# Replacing side chains in a minibinder against a GNAT domain

The target is an acetyltransferase (GNAT) domain protein from Gammaproteobacteria.

Target sequence: MNAHYRLQTFSNSSNNETQLQSIYDLNQANTPEVGSLESMQHLKQLIDFSAYNLLVLKKDEIVGFIICMRENSAYGSENYKFFTKRLKKFLYVDRVAIDEQHRRAGLGQAIYEDISSQASNENLPVALEVNTQPVNQPSLNFHEKMGFDQVGIRDFDDHSVAYFIK

Starting binder: GAQASSDDDDSSSGGGSSTPARRRKLRAYRAVFYEFRRAAKRPGQARRIRRLARRLRRMAAALKMRSRHFRGYINYVLRRLQ

This is the structural model for those sequences.
């Protein structure tokens, strides 16, 4: 990762309201590729379900983030539940967003190398899904390059996904 | 370009797939949504943004859409509109 960027963990207890607002705005700027959030309260609730989260910082600017859950979370996502039914332990990637102006700087790889290291400390598979309808081809290509294997598919009413584990 | 899944806990619980006609209407919805997003990024577009938001609401109702992928953003833009 370029020396201008750094990774920093975050939680609801570690963030101030300005940082939370920045995360929220960044999430919304990446809609619909990343699911929109209804409110700041929705974001705080999502972070309450989470277990490992990173900011990507350039100086004091938040330019990316990732939110991850562990098994046995109260998180109600149908995609999260796909993994709960199949795995005893896992690190689930709920979302990752990178500011459009900072893409192609190796930030996605750096984030995934960090979370893979965290998962390895407890022998956890890393689990996630990627849209296949509408297709998110850049994300499919990225996760293949990062060594993920497809383990399932699901068709919802308004979209389809493929499930991946590493 | 890493992109993550959305929170989709209100999505269809079943394996029912969309018909060709429904898929065409969903593509039309997404096209209007991207027009809304483009308008939201420009100054002085308040009237157009409100018109597009109303159109998106009508289309979502006709499609019986339950996904949060779009609704949260539409409401976010409308709240910030001046």
């Amino acid at each position: 990762m370029n020396a201008h960027y750094r990774l920093q963990t975050f939680s609801n207890s570690s963030n101030n309201e300005t940082q939370l607002q920045s995360i929220y705005d960044l999430n919304q700027a990446n809609t619909p590729e990343v699911g929109s959030l209804e409110s700041m309260q929705h974001l705080k609730q999502l972070i309450d379900f989470s277990a490992y989260n990173l900011l990507v910082l350039k100086k004091d600017e938040i330019v990316g983030f990732i939110i991850c859950m562990r098994e046995n979370s109260a998180y109600g996502s149908e995609n999260y539940k796909f993994f709960t039914k199949r795995l005893k332990k896992f690190l689930y990637v709920d979302r990752v967003a990178i500011d459009e102006q900072h893409r192609r700087a190796g930030l996605g790889q750096a984030i995934y190398e960090d979370i893979s290291s965290q998962a390895s400390n407890e022998n956890l598979p890393v689990a996630l899904e990627v849209n296949t309808q509408p297709v998110n081809q850049p994300s499919l290509n990225f996760h293949e390059k990062m060594g993920f294997d497809q383990v399932g598919i699901r068709d919802f009413d308004d979209h389809s996904v493929a499930y991946f584990i590493k | 370009g890493a992109q993550a899944s959305s929170d989709d806990d209100d999505s269809s619980s079943g394996g029912g797939s969309s018909t060709p006609a429904r898929r065409r209407k969903l593509r039309a919805y997404r096209a209007v949504f991207y027009e809304f997003r483009r308008a939201a990024k420009r100054p002085g577009q308040a009237r157009r943004i409100r018109r597009l938001a109303r159109r998106l609401r009508r289309m979502a109702a006709a499609l019986k859409m339950r996904s949060r992928h779009f609704r949260g953003y539409i409401n976010y833009v409308l709240r910030r509109l001046q």

All structures and binding outcomes here are computed, and none has been measured.

## The first helix and its surroundings

The first variant changes binder tyrosine 34, which rests on the target's Pro32, to lysine. Predicted affinity moves downward. Lys34 finds no lasting partner, so a flexible, charged chain is probably a poor substitute for a ring here.

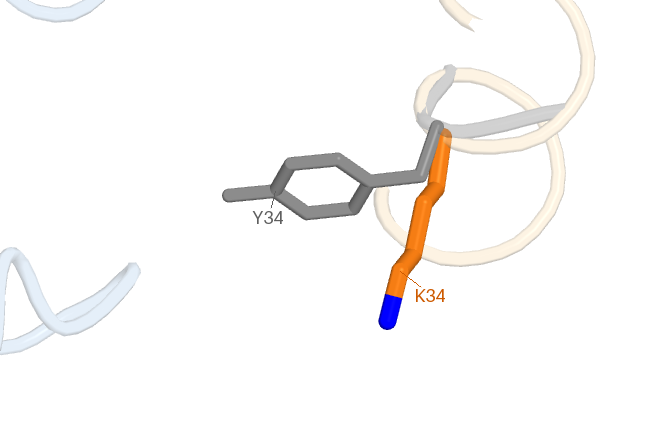
Tyrosine 34 to lysine, with the old binder laid onto the new pose and no target residue near enough to draw; close-ups show old side chains gray, new ones orange and target residues blue. Each close-up shows one of several predicted models, with close polar atoms joined by dashes; the description keeps to bonds found in a majority of the models.

Next come leucine 26 to phenylalanine and arginine 37 to methionine. Leu26 lies against the target's Asp158, while Arg37 hydrogen-bonds to the target's Thr31 backbone and pairs with Glu33. Predicted affinity goes down sharply, and the binder cannot be placed reliably. Methionine cannot form that salt bridge, though either replacement could be responsible.

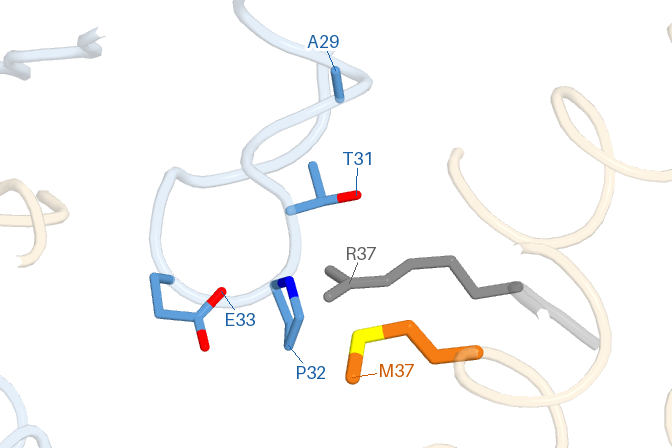
Arginine 37 to methionine, beside target Ala29, Thr31, Pro32 and Glu33.

Another variant combines glycine 16 to aspartate with arginine 80 to asparagine. Gly16 grazes the target's Asp155 and Phe156, and Arg80 forms a salt bridge with its Asp25. There is reason to expect much weaker binding, with no dependable pose. Adding an acid near an acidic loop and removing a charge pair are both plausible causes.

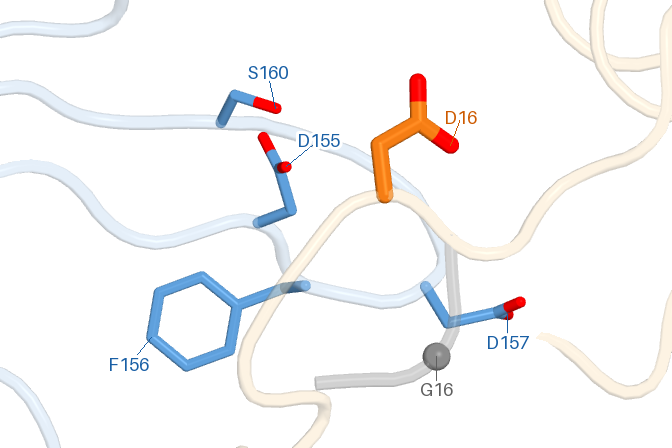
Glycine 16 to aspartate, laid onto the earlier pose near target Asp155, Phe156, Asp157 and Ser160.

## The N-terminal tail and the approach to the third helix

Alanine 4 to proline comes with glycine 14 to serine. Ala4 brushes the target's Glu33, Val34, Arg95 and Val96, while Gly14 has no regular partner. The pair weakens predicted binding. Neither new residue makes firm contact, and binder Gln3 loses its backbone hydrogen bond to target Ser139, perhaps because proline constrains the tail.

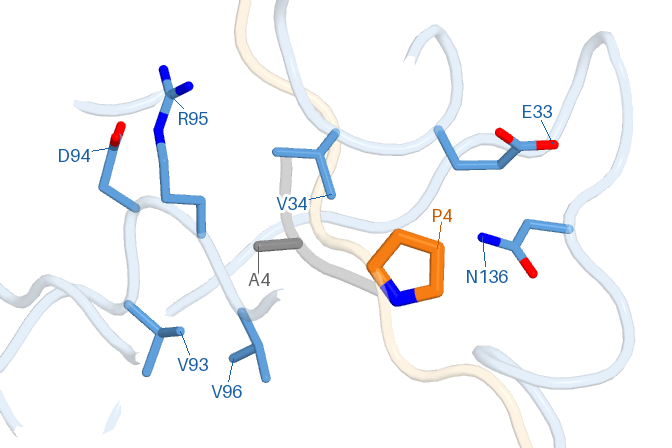
Alanine 4 to proline, among target residues including Glu33, Val34, Arg95 and Val96.

Now histidine 69 goes to tyrosine and glycine 72 to asparagine. Both originals hydrogen-bond through their backbones to the target's Ser36, and His69 also touches its Gly35. The binder is expected to bind less tightly. Tyr69 reaches target Pro32, Asn131 and His159, but both Ser36 bonds disappear, which may outweigh the new packing.

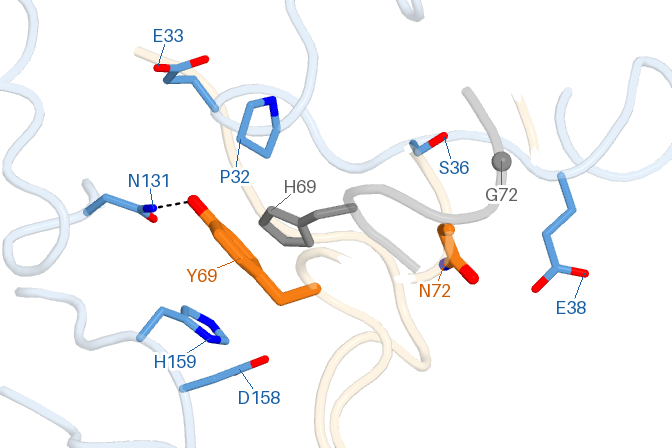
Histidine 69 to tyrosine and glycine 72 to asparagine, near target Pro32, Ser36, Glu38, Asn131 and His159.

Under alanine 2 to glycine, which removes a methyl group sitting against the target's Phe142, computed affinity falls. Gly2 only skims that ring, suggesting that even this small hydrophobic contact helps hold the tail.

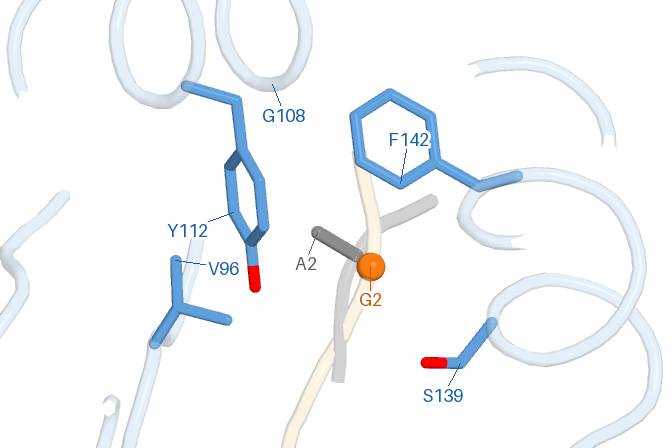
Alanine 2 to glycine, near target Val96, Gly108, Tyr112, Ser139 and Phe142.

Glycine 16, loosely beside the target's Asp155 and Phe156, next changes to leucine alone. Predicted affinity holds roughly steady. Leu16 makes no persistent contact, so this position seems to tolerate bulk without using it.

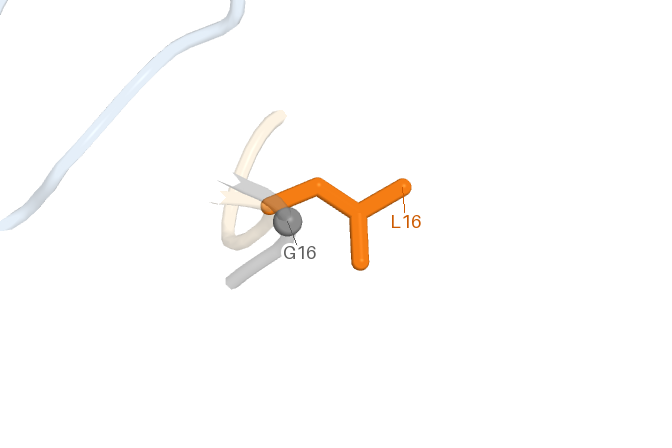
Glycine 16 to leucine, with no target residue near enough to draw.

Glutamine 3 to phenylalanine is paired with arginine 30 to phenylalanine. Gln3's backbone bonds to the target's Ser139, and Arg30 leans on its Pro134. Binding is expected to be neither much stronger nor much weaker. Phe3 keeps the bond and packs against target Val96, Ile98 and Gly108, while Phe30 covers Gln133 and Pro134. Binder Tyr34 slips off target Pro32, possibly offsetting these gains.

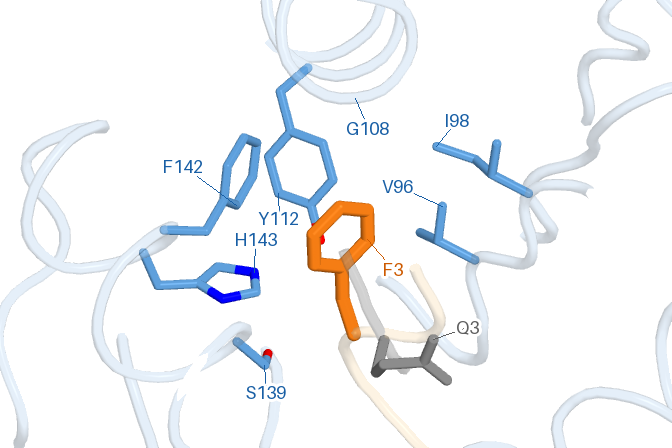
Glutamine 3 to phenylalanine, among target residues including Val96, Ile98, Gly108 and Ser139.

## The helices facing the target's Pro32 loop

The next variant carries aspartate 9 to tyrosine, tyrosine 34 to aspartate and tyrosine 76 to methionine. Asp9 hardly reaches the target's Glu78, Tyr34 covers its Pro32, and Tyr76 packs against its Tyr24 and Gln28 while hydrogen-bonding to Asp25. Together they greatly weaken predicted binding, leaving no trustworthy pose. Losing two interface rings is a likely cause, but the replacements cannot be separated.

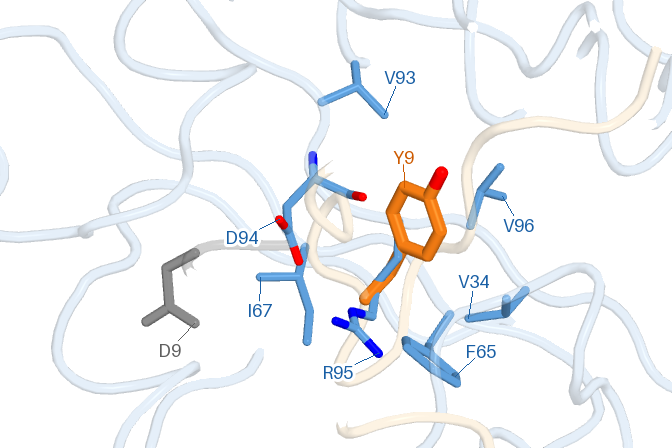
Aspartate 9 to tyrosine, laid onto the earlier pose near target Val34, Phe65, Ile67 and Val93 through Val96.

Glutamate 35 to arginine accompanies histidine 69 to arginine. Glu35 has no settled contact, whereas His69 meets the target's Gly35 and Ser36. The binder is expected to bind about as tightly. Arg35 stays unengaged, and Arg69 trades the Ser36 bond for bonds to the target's Pro32 and Glu33 backbones, apparently an even exchange.

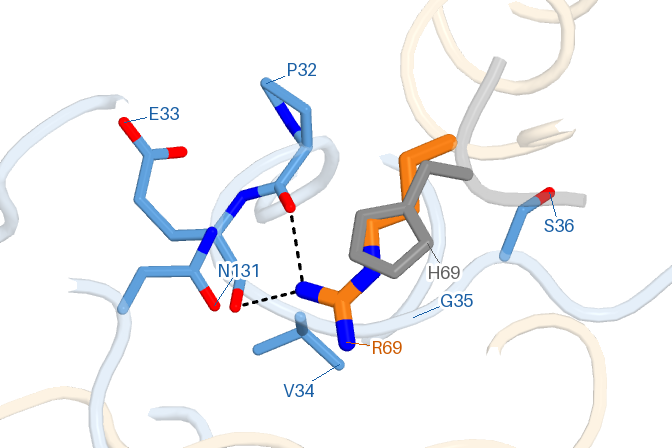
Histidine 69 to arginine, beside target Pro32 through Ser36 and Asn131.

Then come arginine 30 to tyrosine and lysine 41 to arginine. Arg30 contacts the target's Pro134, and Lys41 only grazes its Glu100. Modelled affinity moves upward, making this the best design so far. Tyr30 packs against target Gln133 and Pro134 and bonds to the Asp158 backbone, using a hydroxyl that phenylalanine lacks. Arg41 pairs with target Glu100 and bonds to the Ala29 backbone. Either or both may supply the gain.

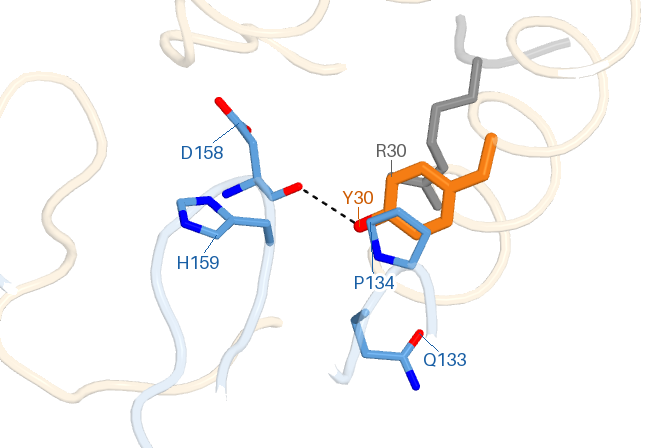
Arginine 30 to tyrosine, beside target Gln133, Pro134, Asp158 and His159.

In this new background, glycine 72 only lightly touches the target's Gln28 and Ser36. Under glycine 72 to phenylalanine, predicted affinity goes up, and the replacement is kept. The ring lies across target Ser36, Leu37 and Glu38, probably burying surface that glycine leaves open.

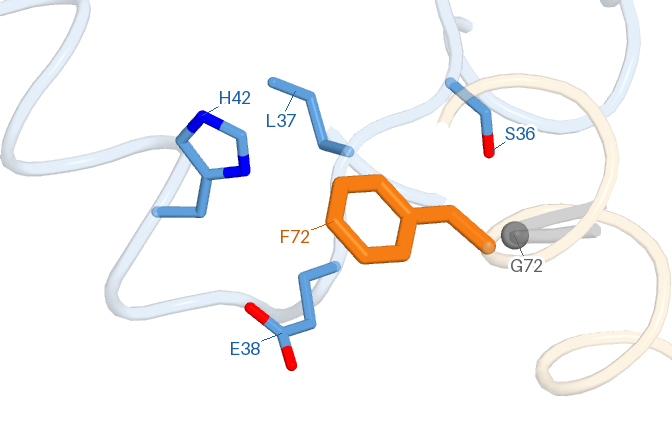
Glycine 72 to phenylalanine, near target Ser36, Leu37, Glu38 and His42.

Arginine 37 to proline follows, with methionine 65 to serine. Arg37 holds the target's Thr31 backbone and Glu33, and Met65 lies against its Asp158. There is reason to expect far weaker binding, and no convincing complex emerges. Like methionine, proline cannot make arginine's polar contacts, and it may also bend the helix, though Ser65 could contribute.

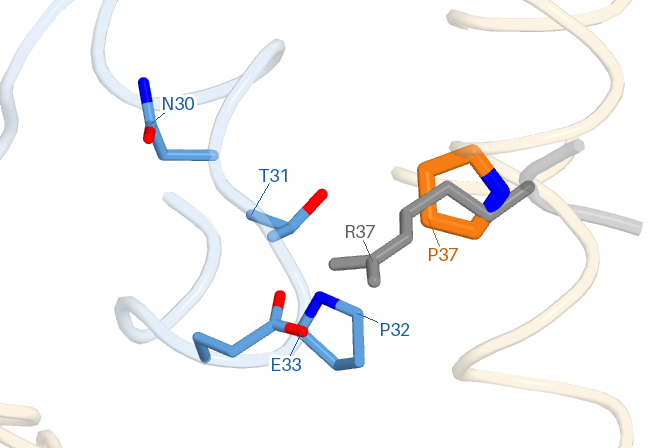
Arginine 37 to proline, beside target Asn30, Thr31, Pro32 and Glu33.

## Around the target's Ser36 and Tyr24

This variant makes three replacements: alanine 28 to arginine, histidine 69 to phenylalanine, and phenylalanine 72 back to glycine. Ala28 has no stable partner, His69 touches the target's Gly35 and bonds to its Ser36 backbone, and Phe72 covers target Ser36 through Glu38. The combination strengthens predicted binding and becomes the best design so far.

Phe69 nestles among target Pro32, Val34, Gly35, Asn131 and His159 while its backbone bonds to Ser36. Gly72 bonds to target Gln28 and Ser36, and Arg28 stays unengaged. Unlike the Tyr69 and Asn72 variant, this one combines ring packing with the Ser36 bonds. That may explain the gain, although no replacement is isolated.

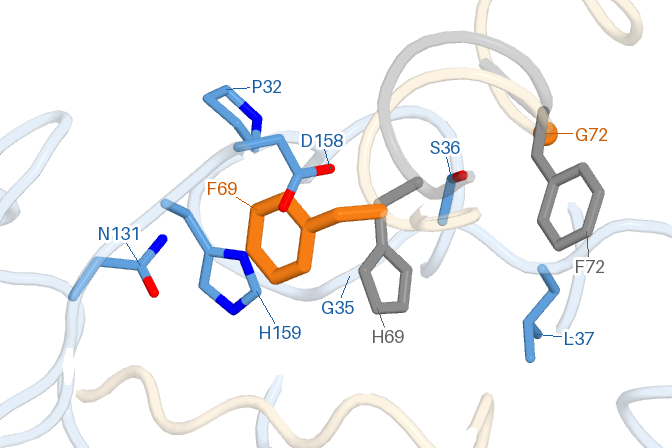
Histidine 69 to phenylalanine and phenylalanine 72 to glycine, near target Pro32, Gly35, Ser36, Asn131 and His159.

Phenylalanine 33 to leucine is tried with tyrosine 73 to tryptophan. Phe33 sits on the target's Thr31 and Pro32, while Tyr73 packs against its Gln28 and Thr31 and bonds through the backbone to Ser36. The binder is expected to bind much less tightly. Leu33 loses steady contact. Trp73 bonds to target Thr31 and touches Pro32 and Ser36, but loses the Gln28 packing and Ser36 bond. The binder's Ala2 and Gln3 also lose contacts, suggesting a wider disturbance.

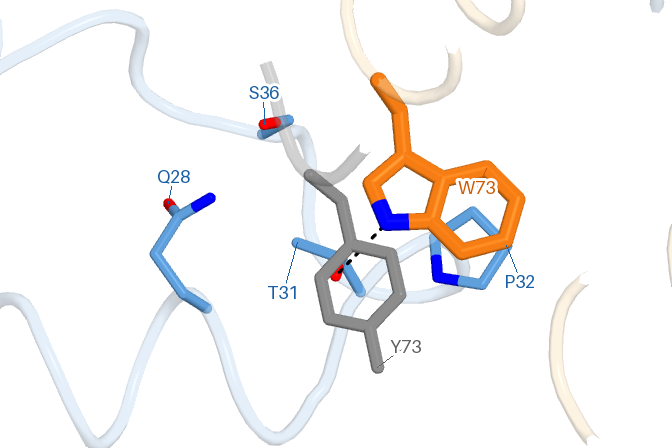
Tyrosine 73 to tryptophan, beside target Gln28, Thr31, Pro32 and Ser36.

Under arginine 79 to leucine, which removes a hydrogen bond to the target's Tyr24, computed affinity scarcely moves. Leu79 finds no partner, so that bond appears dispensable. The replacement is not kept.

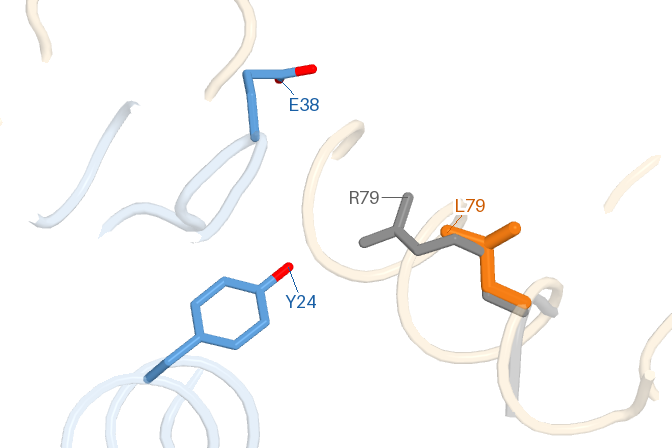
Arginine 79 to leucine, near target Tyr24 and Glu38.

## The whole interface

The best design overall carries Arg28, Tyr30, Arg41 and Phe69, with glycine restored at 72. It is predicted to bind far better than the start, with a confidently modelled interface.

Final binder: GAQASSDDDDSSSGGGSSTPARRRKLRRYYAVFYEFRRAARRPGQARRIRRLARRLRRMAAALKMRSRFFRGYINYVLRRLQ

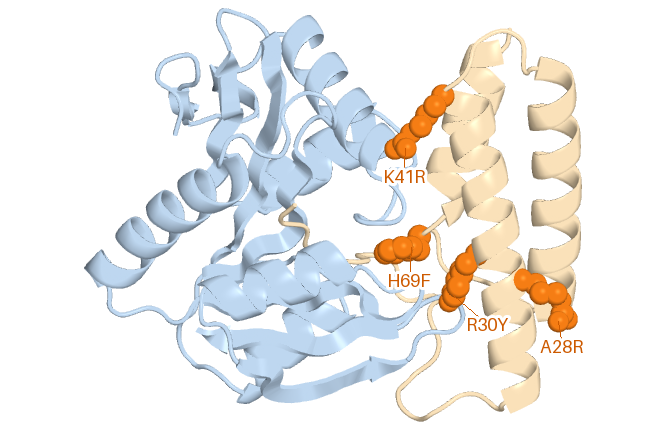
The final complex, with the target pale blue, the binder pale orange and side chains that differ from the start as orange spheres.

The predictions favor aromatic binder residues around the target's Thr31, Pro32 and Pro134: Tyr30, Phe33, Tyr34, Phe69, Phe70 and Tyr73, with Tyr76 farther along against target Tyr24 and Gln28. They favor arginines at binder positions 37, 41 and 80, facing target Glu33, Glu100 and Asp25. Much of this evidence comes from combined replacements, and Phe70 is never varied.

The favored design also keeps backbone bonds to target Ser36 and alanine at binder position 2 against target Phe142. Binder position 72 seems to depend on context: phenylalanine helps alongside His69, while the best design pairs glycine with Phe69. Leucine is tolerated at binder positions 16 and 79, without predicted benefit.

The predictions argue against charge at binder position 34 and glycine at 2. More tentatively, they disfavor proline at 4, removing Arg37 or Arg80, and resizing the rings at 33 and 73.